# Tuning an antibody Fv against UPF0250 protein HD_2015

The target is UPF0250 protein HD_2015 from Gammaproteobacteria: MPQAINLKDLPQAKLKDLLEFPCAFTFKVVGIHREDLVEDVVAITQVHAKGDCNPRQQRSSKGTYNSVSIDIIAEHIDQIETLYLELAKITGVRMVL

The starting Fv, numbered sequentially along each chain: VH: QVQLQESGPGLVKPSETLSLTCTVSGFDISSNALHWVRQAPGKGLEWLGVILSNGRAKYNTPFTSRLTISVDTSKNQFSLKLSSVTAADTAVYYCARNEYEILDHWGQGTLVTVSS VL: EIVLTQSPDFQSVTPKEKVTITCRASQSVSSILHWYQQKPDQSPKLLIKHATTLESGIPSRFSGSGSGTDFTLTINSLEAEDAATYYCQQFVTLRLTFGQGTKLEIK

Here is the predicted structure of the unmutated complex.
């Protein structure tokens, strides 16, 4: 079973060892279902990364939650860490993977 | 070619609303956050706020009660309204594009004078 | 709010000399600290991004260093055209701040 890496659980030095920059990186944002969650995730991502982020969403089987996946080209570890913090502040977001 | 251009009245009376427009070209306005920054004569740069691509804005704390930033994507424009102005609001007003947390392109600036 | 404090506020400088400008953040901004040059009657121009990276087209006499809270902009062998005001900037959270500025004038 594949496991998502939660970057908030890794020390920054360890994450630098796992990634070579620039690199493609995907965030998965899990939050309570609402119509504008995708738009809010995209807006925050565009502050901290370039251009289109290919947003994709999937609703949970019970409909209570959505997951929103977005892609970036990460140029530095600080960019990834900033996005984890800022995406987590979006109303209704429960976790960022 | 990325360009931003500020426009609006150069003179505003005290207690009235200062209203400015920034017209952008060379990029899709909906793909970037956009900032307003001002500079009083002889003073430093002061950040006013940012509008995100979802239409939500964040304002610098001293301006939260007086400032509105909005976007019109069909016209490639975003706007600033600052209410209840005083002489302290006299400044050059700049619009700027956000790219990766940096203000990479700026307009040329427009001077707004608040005077009776 | 992250306060950026520059030093000095003003410096009168001699051409060909080395100039150092500092920026101190009230809390860590990691490497997310940028420098702008503003010449009289012009818009600010991006000079250095992410503490150390020169923007395309900026002369190599400019360099940046630092991380965390203490940052330095260095001009090696000052040119007359470098007379300007320099600002540091951060945008780590959705609250952007500038330093108060450092004005350089030629003696």
């Amino acid at each position: 079973m594949p496991q998502a890496i939660n970057l908030k659980d890794l020390p920054q030095a360890k994450l630098k060892d796992l990634l070579e920059f620039p690199c493609a990186f995907t965030f998965k944002v899990v939050g309570i279902h609402r119509e504008d969650l995708v738009e809010d995730v995209v807006a925050i991502t565009q502050v901290h990364a370039k251009g289109d982020c290919n947003p994709r969403q999937q609703r949970s089987s019970k409909g209570t939650y959505n997951s929103v996946s977005i892609d970036i080209i990460a140029e530095h570890i600080d960019q990834i860490e900033t996005l984890y913090l800022e995406l987590a502040k979006i109303t209704g977001v429960r976790m960022v993977l | 070619q990325v360009q931003l251009q500020e426009s609006g009245p150069g003179l505003v009376k005290p207690s009235e609303t200062l209203s400015l427009t920034c017209t952008v070209s060379g990029f899709d306005i909906s793909s970037n956050a956009l900032h307003w920054v001002r500079q009083a004569p002889g003073k430093g740069l002061e950040w006013l706020g940012v509008i995100l691509s979802n239409g939500r804005a964040k304002y610098n704390t001293p301006f939260t009660s007086r400032l509105t930033i909005s976007v019109d994507t069909s016209k490639n424009q975003f706007s600033l309204k600052l209410s209840s102005v005083t002489a302290a609001d006299t400044a050059v007003y700049y619009c700027a594009r956000n790219e990766y947390e940096i203000l990479d392109h700026w307009g040329q600036g427009t001077l707004v004078t608040v005077s009776s | 709010e992250i306060v950026l404090t520059q030093s000095p506020d003003f410096q009168s400088v001699t051409p060909k000399e080395k100039v150092t400008i500092t920026c101190r953040a009230s809390q860590s901004v990691s490497s997310i600290l940028h420098w702008y040059q503003q010449k009289p009657d012009q818009s600010p121009k991006l000079l250095i991004k992410h503490a150390t990276t020169l923007e395309s087209g900026i002369p190599s006499r400019f360099s940046g260093s630092g991380s965390g809270t203490d940052f330095t902009l260095t001009i090696n062998s000052l040119e007359a055209e470098d007379a300007a005001t320099y600002y540091c900037q951060q945008f780590v959270t959705l609250r952007l701040t500038f330093g108060q500025g450092t004005k350089l004038e030629i003696k």

Every structure and binding effect here is a computational prediction, not a measurement.

## Round 1: heavy Ser53Leu

Heavy Ser53Leu, in CDR-H2, is predicted to weaken binding, so the starting design remains the incumbent. Serine hydrogen-bonds to target Gln46, whereas leucine only rests against it. Elsewhere, heavy Glu99 gains a salt bridge to target Lys50, but heavy Tyr100 loses its hydrogen bond to target Gln79, and light Leu94 trades target Val47 for Ile44. Leucine's shape may fit only at the cost of these distant adjustments.

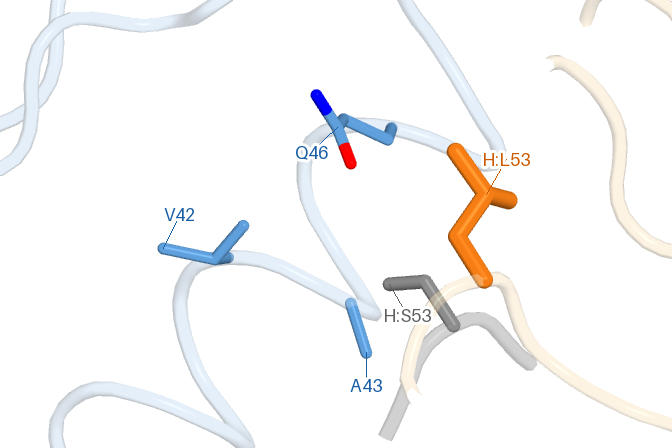
Heavy Ser53Leu beside target Val42, Ala43 and Gln46, with the old side chain gray, the new one orange and target residues blue. These views use one predicted model apiece and draw its polar contacts as dashes; the description keeps to bonds found in a majority of the models.

## Round 2: heavy Glu101Trp

Heavy Glu101Trp, in CDR-H3, ranks far worse than the incumbent and is dropped. The glutamate makes a backbone-to-backbone hydrogen bond with target Val47, and both packs against and hydrogen-bonds to target His48. The mutant cannot be placed reliably on the target, so there are no new contacts to read. A plausible explanation is that the bulky indole does not fit where the slimmer, polar glutamate does.

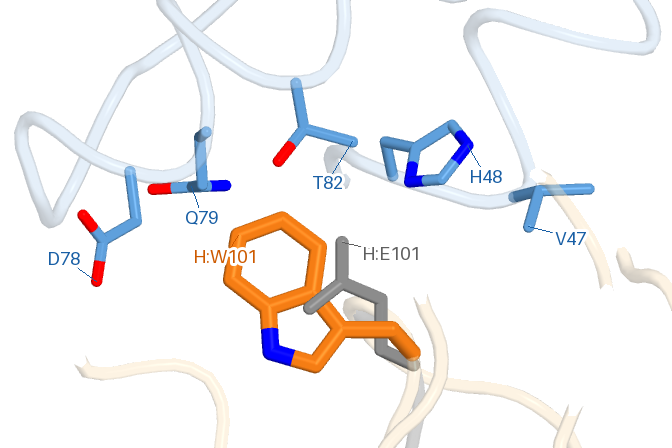
Heavy Glu101Trp with target Val47, His48, Asp78, Gln79 and Thr82.

## Round 3: light Thr93Asn

Light Thr93Asn, in CDR-L3, is predicted to strengthen binding and becomes the incumbent. Threonine only grazes target Glu86 and Lys89, while asparagine hydrogen-bonds to Lys89. Its amide reaches farther than threonine's hydroxyl and offers an oxygen to the lysine's charged amine, which may explain the gain. Heavy Tyr100 also picks up packing against target His48.

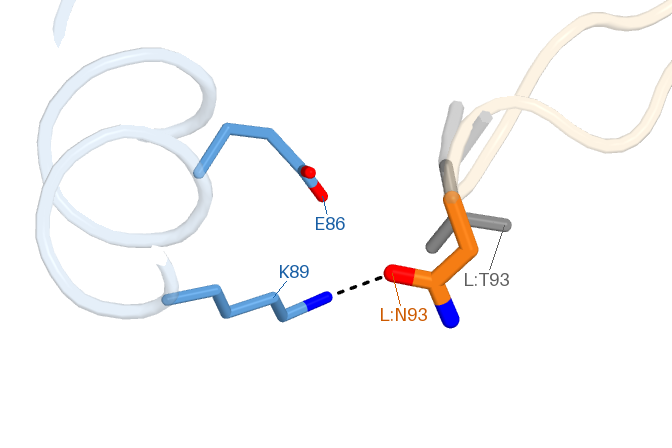
Light Thr93Asn near target Glu86 and Lys89.

## Round 4: heavy Asn98Gln

Heavy Asn98Gln, in CDR-H3, is predicted to weaken binding sharply and is discarded. Both amides hydrogen-bond to the backbone of target Val47, but with glutamine the Fv sits differently. Heavy Glu101 loses its backbone bond to Val47 and heavy Tyr100 its bond to target Gln79, although heavy Glu99 gains a salt bridge to target Lys50. Keeping the same bond with an extra methylene probably pushes the neighboring loop residues out of register.

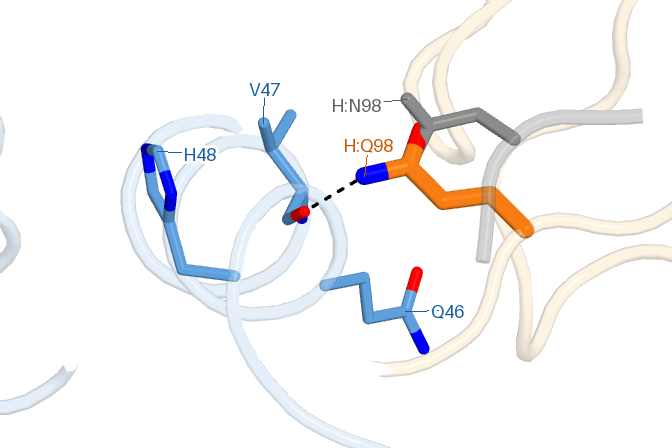
Heavy Asn98Gln alongside target Gln46, Val47 and His48.

## Round 5: heavy Asn54Ile

With heavy Asn54Ile, in CDR-H2, the design ranks far worse, and the incumbent stands. Asparagine lies against target Glu39 and Ala43 and hydrogen-bonds to Asp40. No trustworthy binding mode emerges for the mutant. Isoleucine's side chain cannot donate a hydrogen bond, so it is likely a poor partner for this acidic stretch of helix.

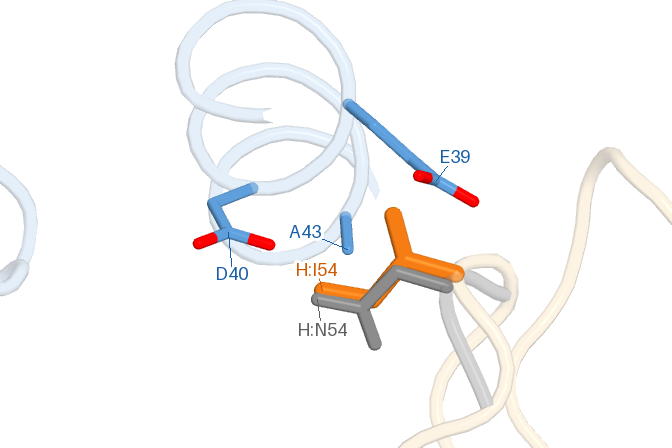
Heavy Asn54Ile, overlaid on the earlier design's pose, with target Glu39, Asp40 and Ala43.

## Round 6: heavy Ser53Ile

Heavy Ser53Ile ranks better and joins light Thr93Asn in the incumbent. In place of serine's hydrogen bond to target Gln46, isoleucine packs across Val42, Ala43 and Gln46. The backbone of heavy Ala33 now bonds to Gln46, while heavy Tyr100 gains contact with target Ala49 and light Ile32 with target Thr82.

The serine hydroxyl is evidently dispensable. Since the similarly hydrophobic leucine ranks worse, shape seems to decide the matter: isoleucine branches closer to the backbone, which may seat it better on this helix.

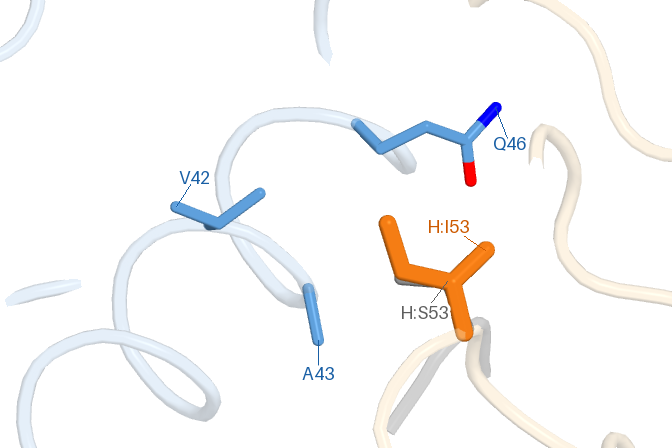
Heavy Ser53Ile beside target Val42, Ala43 and Gln46.

## Round 7: heavy Tyr100Lys

Heavy Tyr100Lys, in CDR-H3, leaves predicted binding about the same and is not adopted. Tyrosine covers target His48, Ala49, Lys50 and Gln79, and hydrogen-bonds to Gln79. Lysine keeps the packing against Ala49 and Lys50 and adds a salt bridge to target Glu75. Light Lys49 also no longer sits close to the like charge of target Lys50. Better electrostatics may roughly pay for the lost ring contacts.

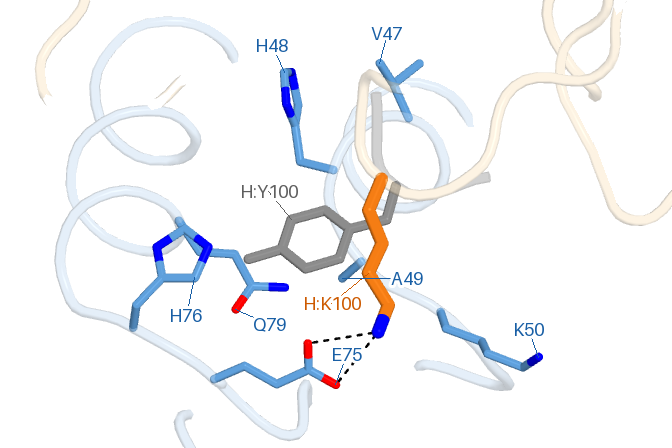
Heavy Tyr100Lys among target His48, Ala49, Lys50, Glu75 and Gln79.

## Round 8: heavy Glu101His

Heavy Glu101His is predicted to weaken binding, so glutamate stays. Histidine reproduces the backbone bond to target Val47, along with the hydrogen bond and packing at target His48. Farther away, heavy Leu52 loses its packing against target Ala43. The local contacts do not explain the drop.

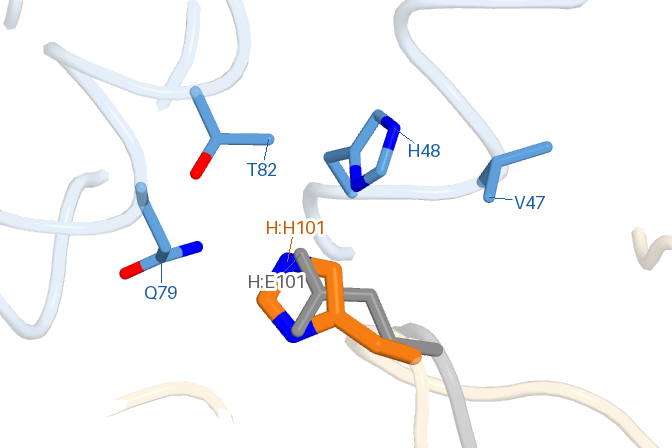
Heavy Glu101His with target Val47, His48, Gln79 and Thr82.

## Round 9: light Ser30Ile

Light Ser30Ile, in CDR-L1, is predicted to strengthen binding and is carried forward. Serine packs only against target Asp78, whereas isoleucine spans Asp78, Glu81 and Thr82. Even polar helix residues expose methylene and methyl groups, and covering these probably supplies the gain. It comes despite the loss of hydrogen bonds from the light Ser31 backbone to target Asp78 and from light Asn93 to target Lys89.

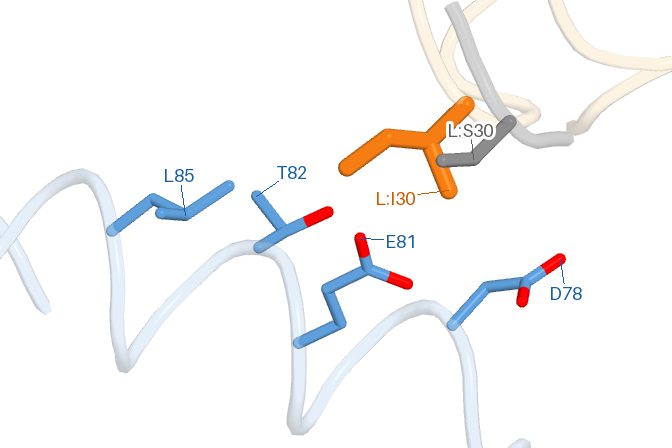
Light Ser30Ile alongside target Asp78, Glu81, Thr82 and Leu85.

## Round 10: light Ile32Tyr

Light Ile32Tyr, in CDR-L1, ranks far worse and is set aside. Isoleucine rests on target Thr82, while tyrosine reaches Asp78, Gln79 and Thr82 and hydrogen-bonds to the Gln79 backbone. Light Asn93 regains its bond to target Lys89, and heavy Leu52 loses its packing against target Ala43. These contacts hardly account for so large a fall, though the ring's bulk might strain the overall fit.

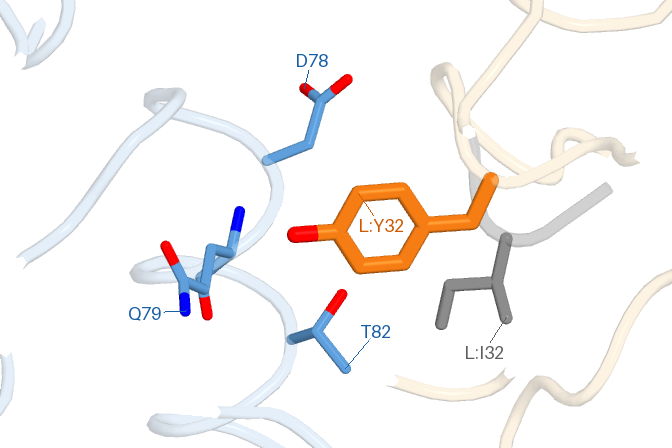
Light Ile32Tyr near target Asp78, Gln79 and Thr82.

## Round 11: heavy Tyr100Lys

Heavy Tyr100Lys, now made on an incumbent carrying light Ile30, ranks worse and is not kept. Lysine again exchanges tyrosine's contacts with target His48 and Gln79 for a salt bridge to Glu75. This time it also gives up target Ala49 and packs only against Lys50. That smaller footprint may tip the balance, and it suggests that a neutral mutation needs rechecking when the background changes.

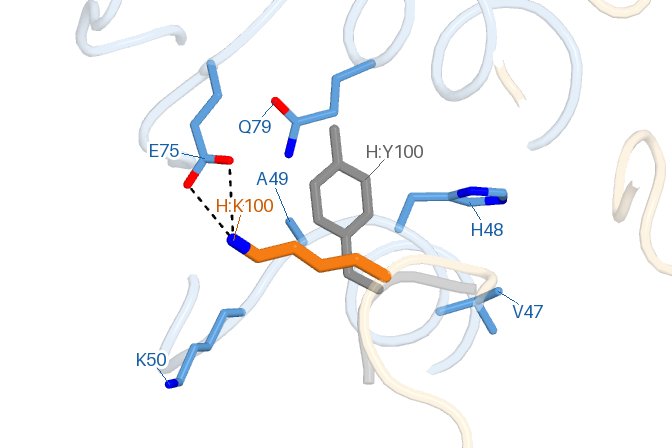
Heavy Tyr100Lys with target Val47, His48, Ala49, Lys50, Glu75 and Gln79.

## Round 12: heavy Leu52Thr

Predicted binding weakens greatly with heavy Leu52Thr, in CDR-H2, and the incumbent is unchanged. Either residue touches target Ala43, but with threonine, heavy Ile53 and Asn54 both lose their packing there. Heavy Asn54 also loses its hydrogen bond to target Asp40. Leucine therefore seems to matter by holding the loop so that its neighbors meet the helix.

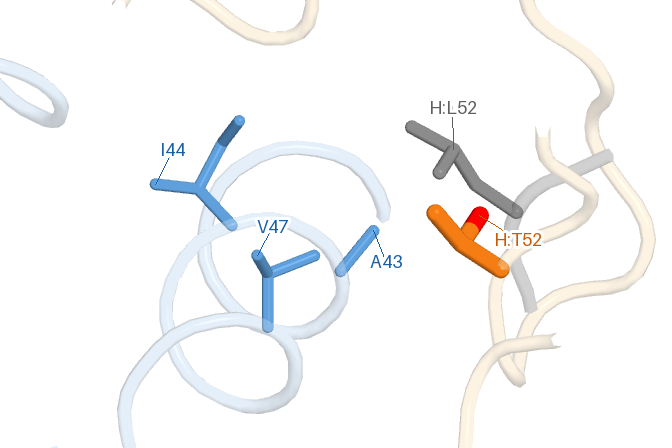
Heavy Leu52Thr beside target Ala43, Ile44 and Val47.

## Round 13: heavy Ala33Pro

Heavy Ala33Pro, in CDR-H1, ranks far worse, so alanine is retained. Alanine's backbone hydrogen-bonds to target Gln46, which proline merely brushes. Proline has no backbone NH to donate and restricts the loop's shape, and either could be responsible. The losses spread to heavy Arg56's packing against target Asp40, heavy Tyr100's bond to target Gln79 and light Ile30's packing against target Asp78, although heavy Glu99 gains a salt bridge to target Lys50.

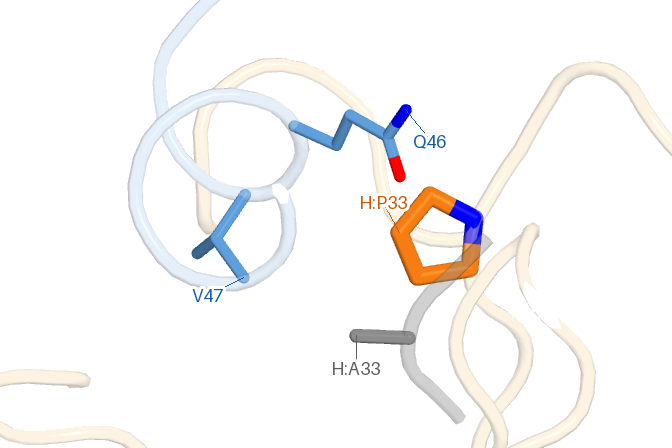
Heavy Ala33Pro next to target Gln46 and Val47.

## Round 14: heavy Tyr100Ser

Heavy Tyr100Ser is predicted to weaken binding and is dropped. Where tyrosine lies across target His48, Ala49, Lys50 and Gln79, serine only skims the surface and makes no hydrogen bond to Gln79. Heavy Arg56 also stops packing against target Asp40. A hydroxyl apparently does little here without the ring's reach and area.

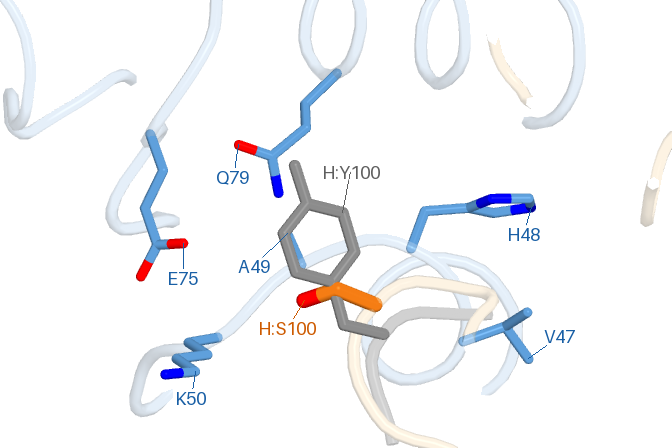
Heavy Tyr100Ser among target His48, Ala49, Lys50, Glu75 and Gln79.

## Round 15: heavy Arg56Lys

Heavy Arg56Lys, in CDR-H2, ranks about level with the incumbent, which keeps its arginine. Both residues form salt bridges with target Asp36 and Asp40, and both sit near the like charge of target Arg34. Lysine lacks arginine's packing against Asp40, so the positive charge appears to be the main contribution.

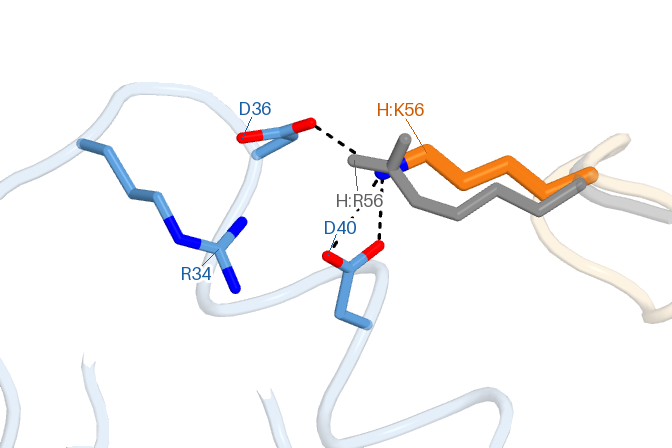
Heavy Arg56Lys near target Arg34, Asp36 and Asp40.

## The resulting design

The best design combines heavy Ser53Ile, light Ser30Ile and light Thr93Asn. It ranks far better than the start, and its interface is predicted with confidence.

Its sequence: VH: QVQLQESGPGLVKPSETLSLTCTVSGFDISSNALHWVRQAPGKGLEWLGVILINGRAKYNTPFTSRLTISVDTSKNQFSLKLSSVTAADTAVYYCARNEYEILDHWGQGTLVTVSS VL: EIVLTQSPDFQSVTPKEKVTITCRASQSVISILHWYQQKPDQSPKLLIKHATTLESGIPSRFSGSGSGTDFTLTINSLEAEDAATYYCQQFVNLRLTFGQGTKLEIK

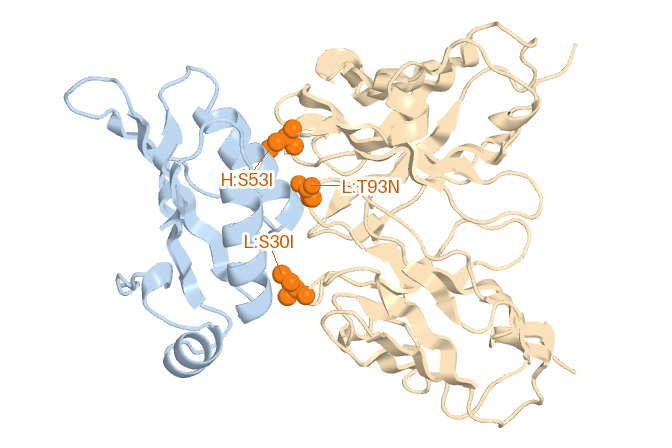
The whole final complex, with the target pale blue, the binder pale orange and the side chains that differ from the start as orange spheres.

## What this target wants from a binder

Along the target helix from Glu39 to His48, the predictions favor a closely fitted heavy CDR-H2: leucine at 52, isoleucine over serine or leucine at 53, and asparagine at 54 to bond with target Asp40. Either arginine or lysine serves at heavy 56, opposite target Asp36 and Asp40. Heavy Ala33 is best kept for its backbone bond to target Gln46.

Around target Val47 and His48, they favor heavy Asn98 and Glu101, with light Phe91 and Leu94 providing hydrophobic cover for Val47. Tyrosine is the preferred residue at heavy 100, where lysine matches it in only one background.

On the target helix from Asp78 to Lys89, they favor isoleucine at light 30 and 32 and asparagine at light 93, although the latter's hydrogen bond to Lys89 comes and goes.

The predictions argue against rings at heavy 101 or light 32, a longer amide at heavy 98, a hydrophobic replacement at heavy 54, proline at heavy 33, and smaller polar residues at heavy 52 or 100. They tend to reward modest additions of packing or reach that leave the heavy chain's hydrogen bonds to target Asp40, Val47 and Gln79 in place.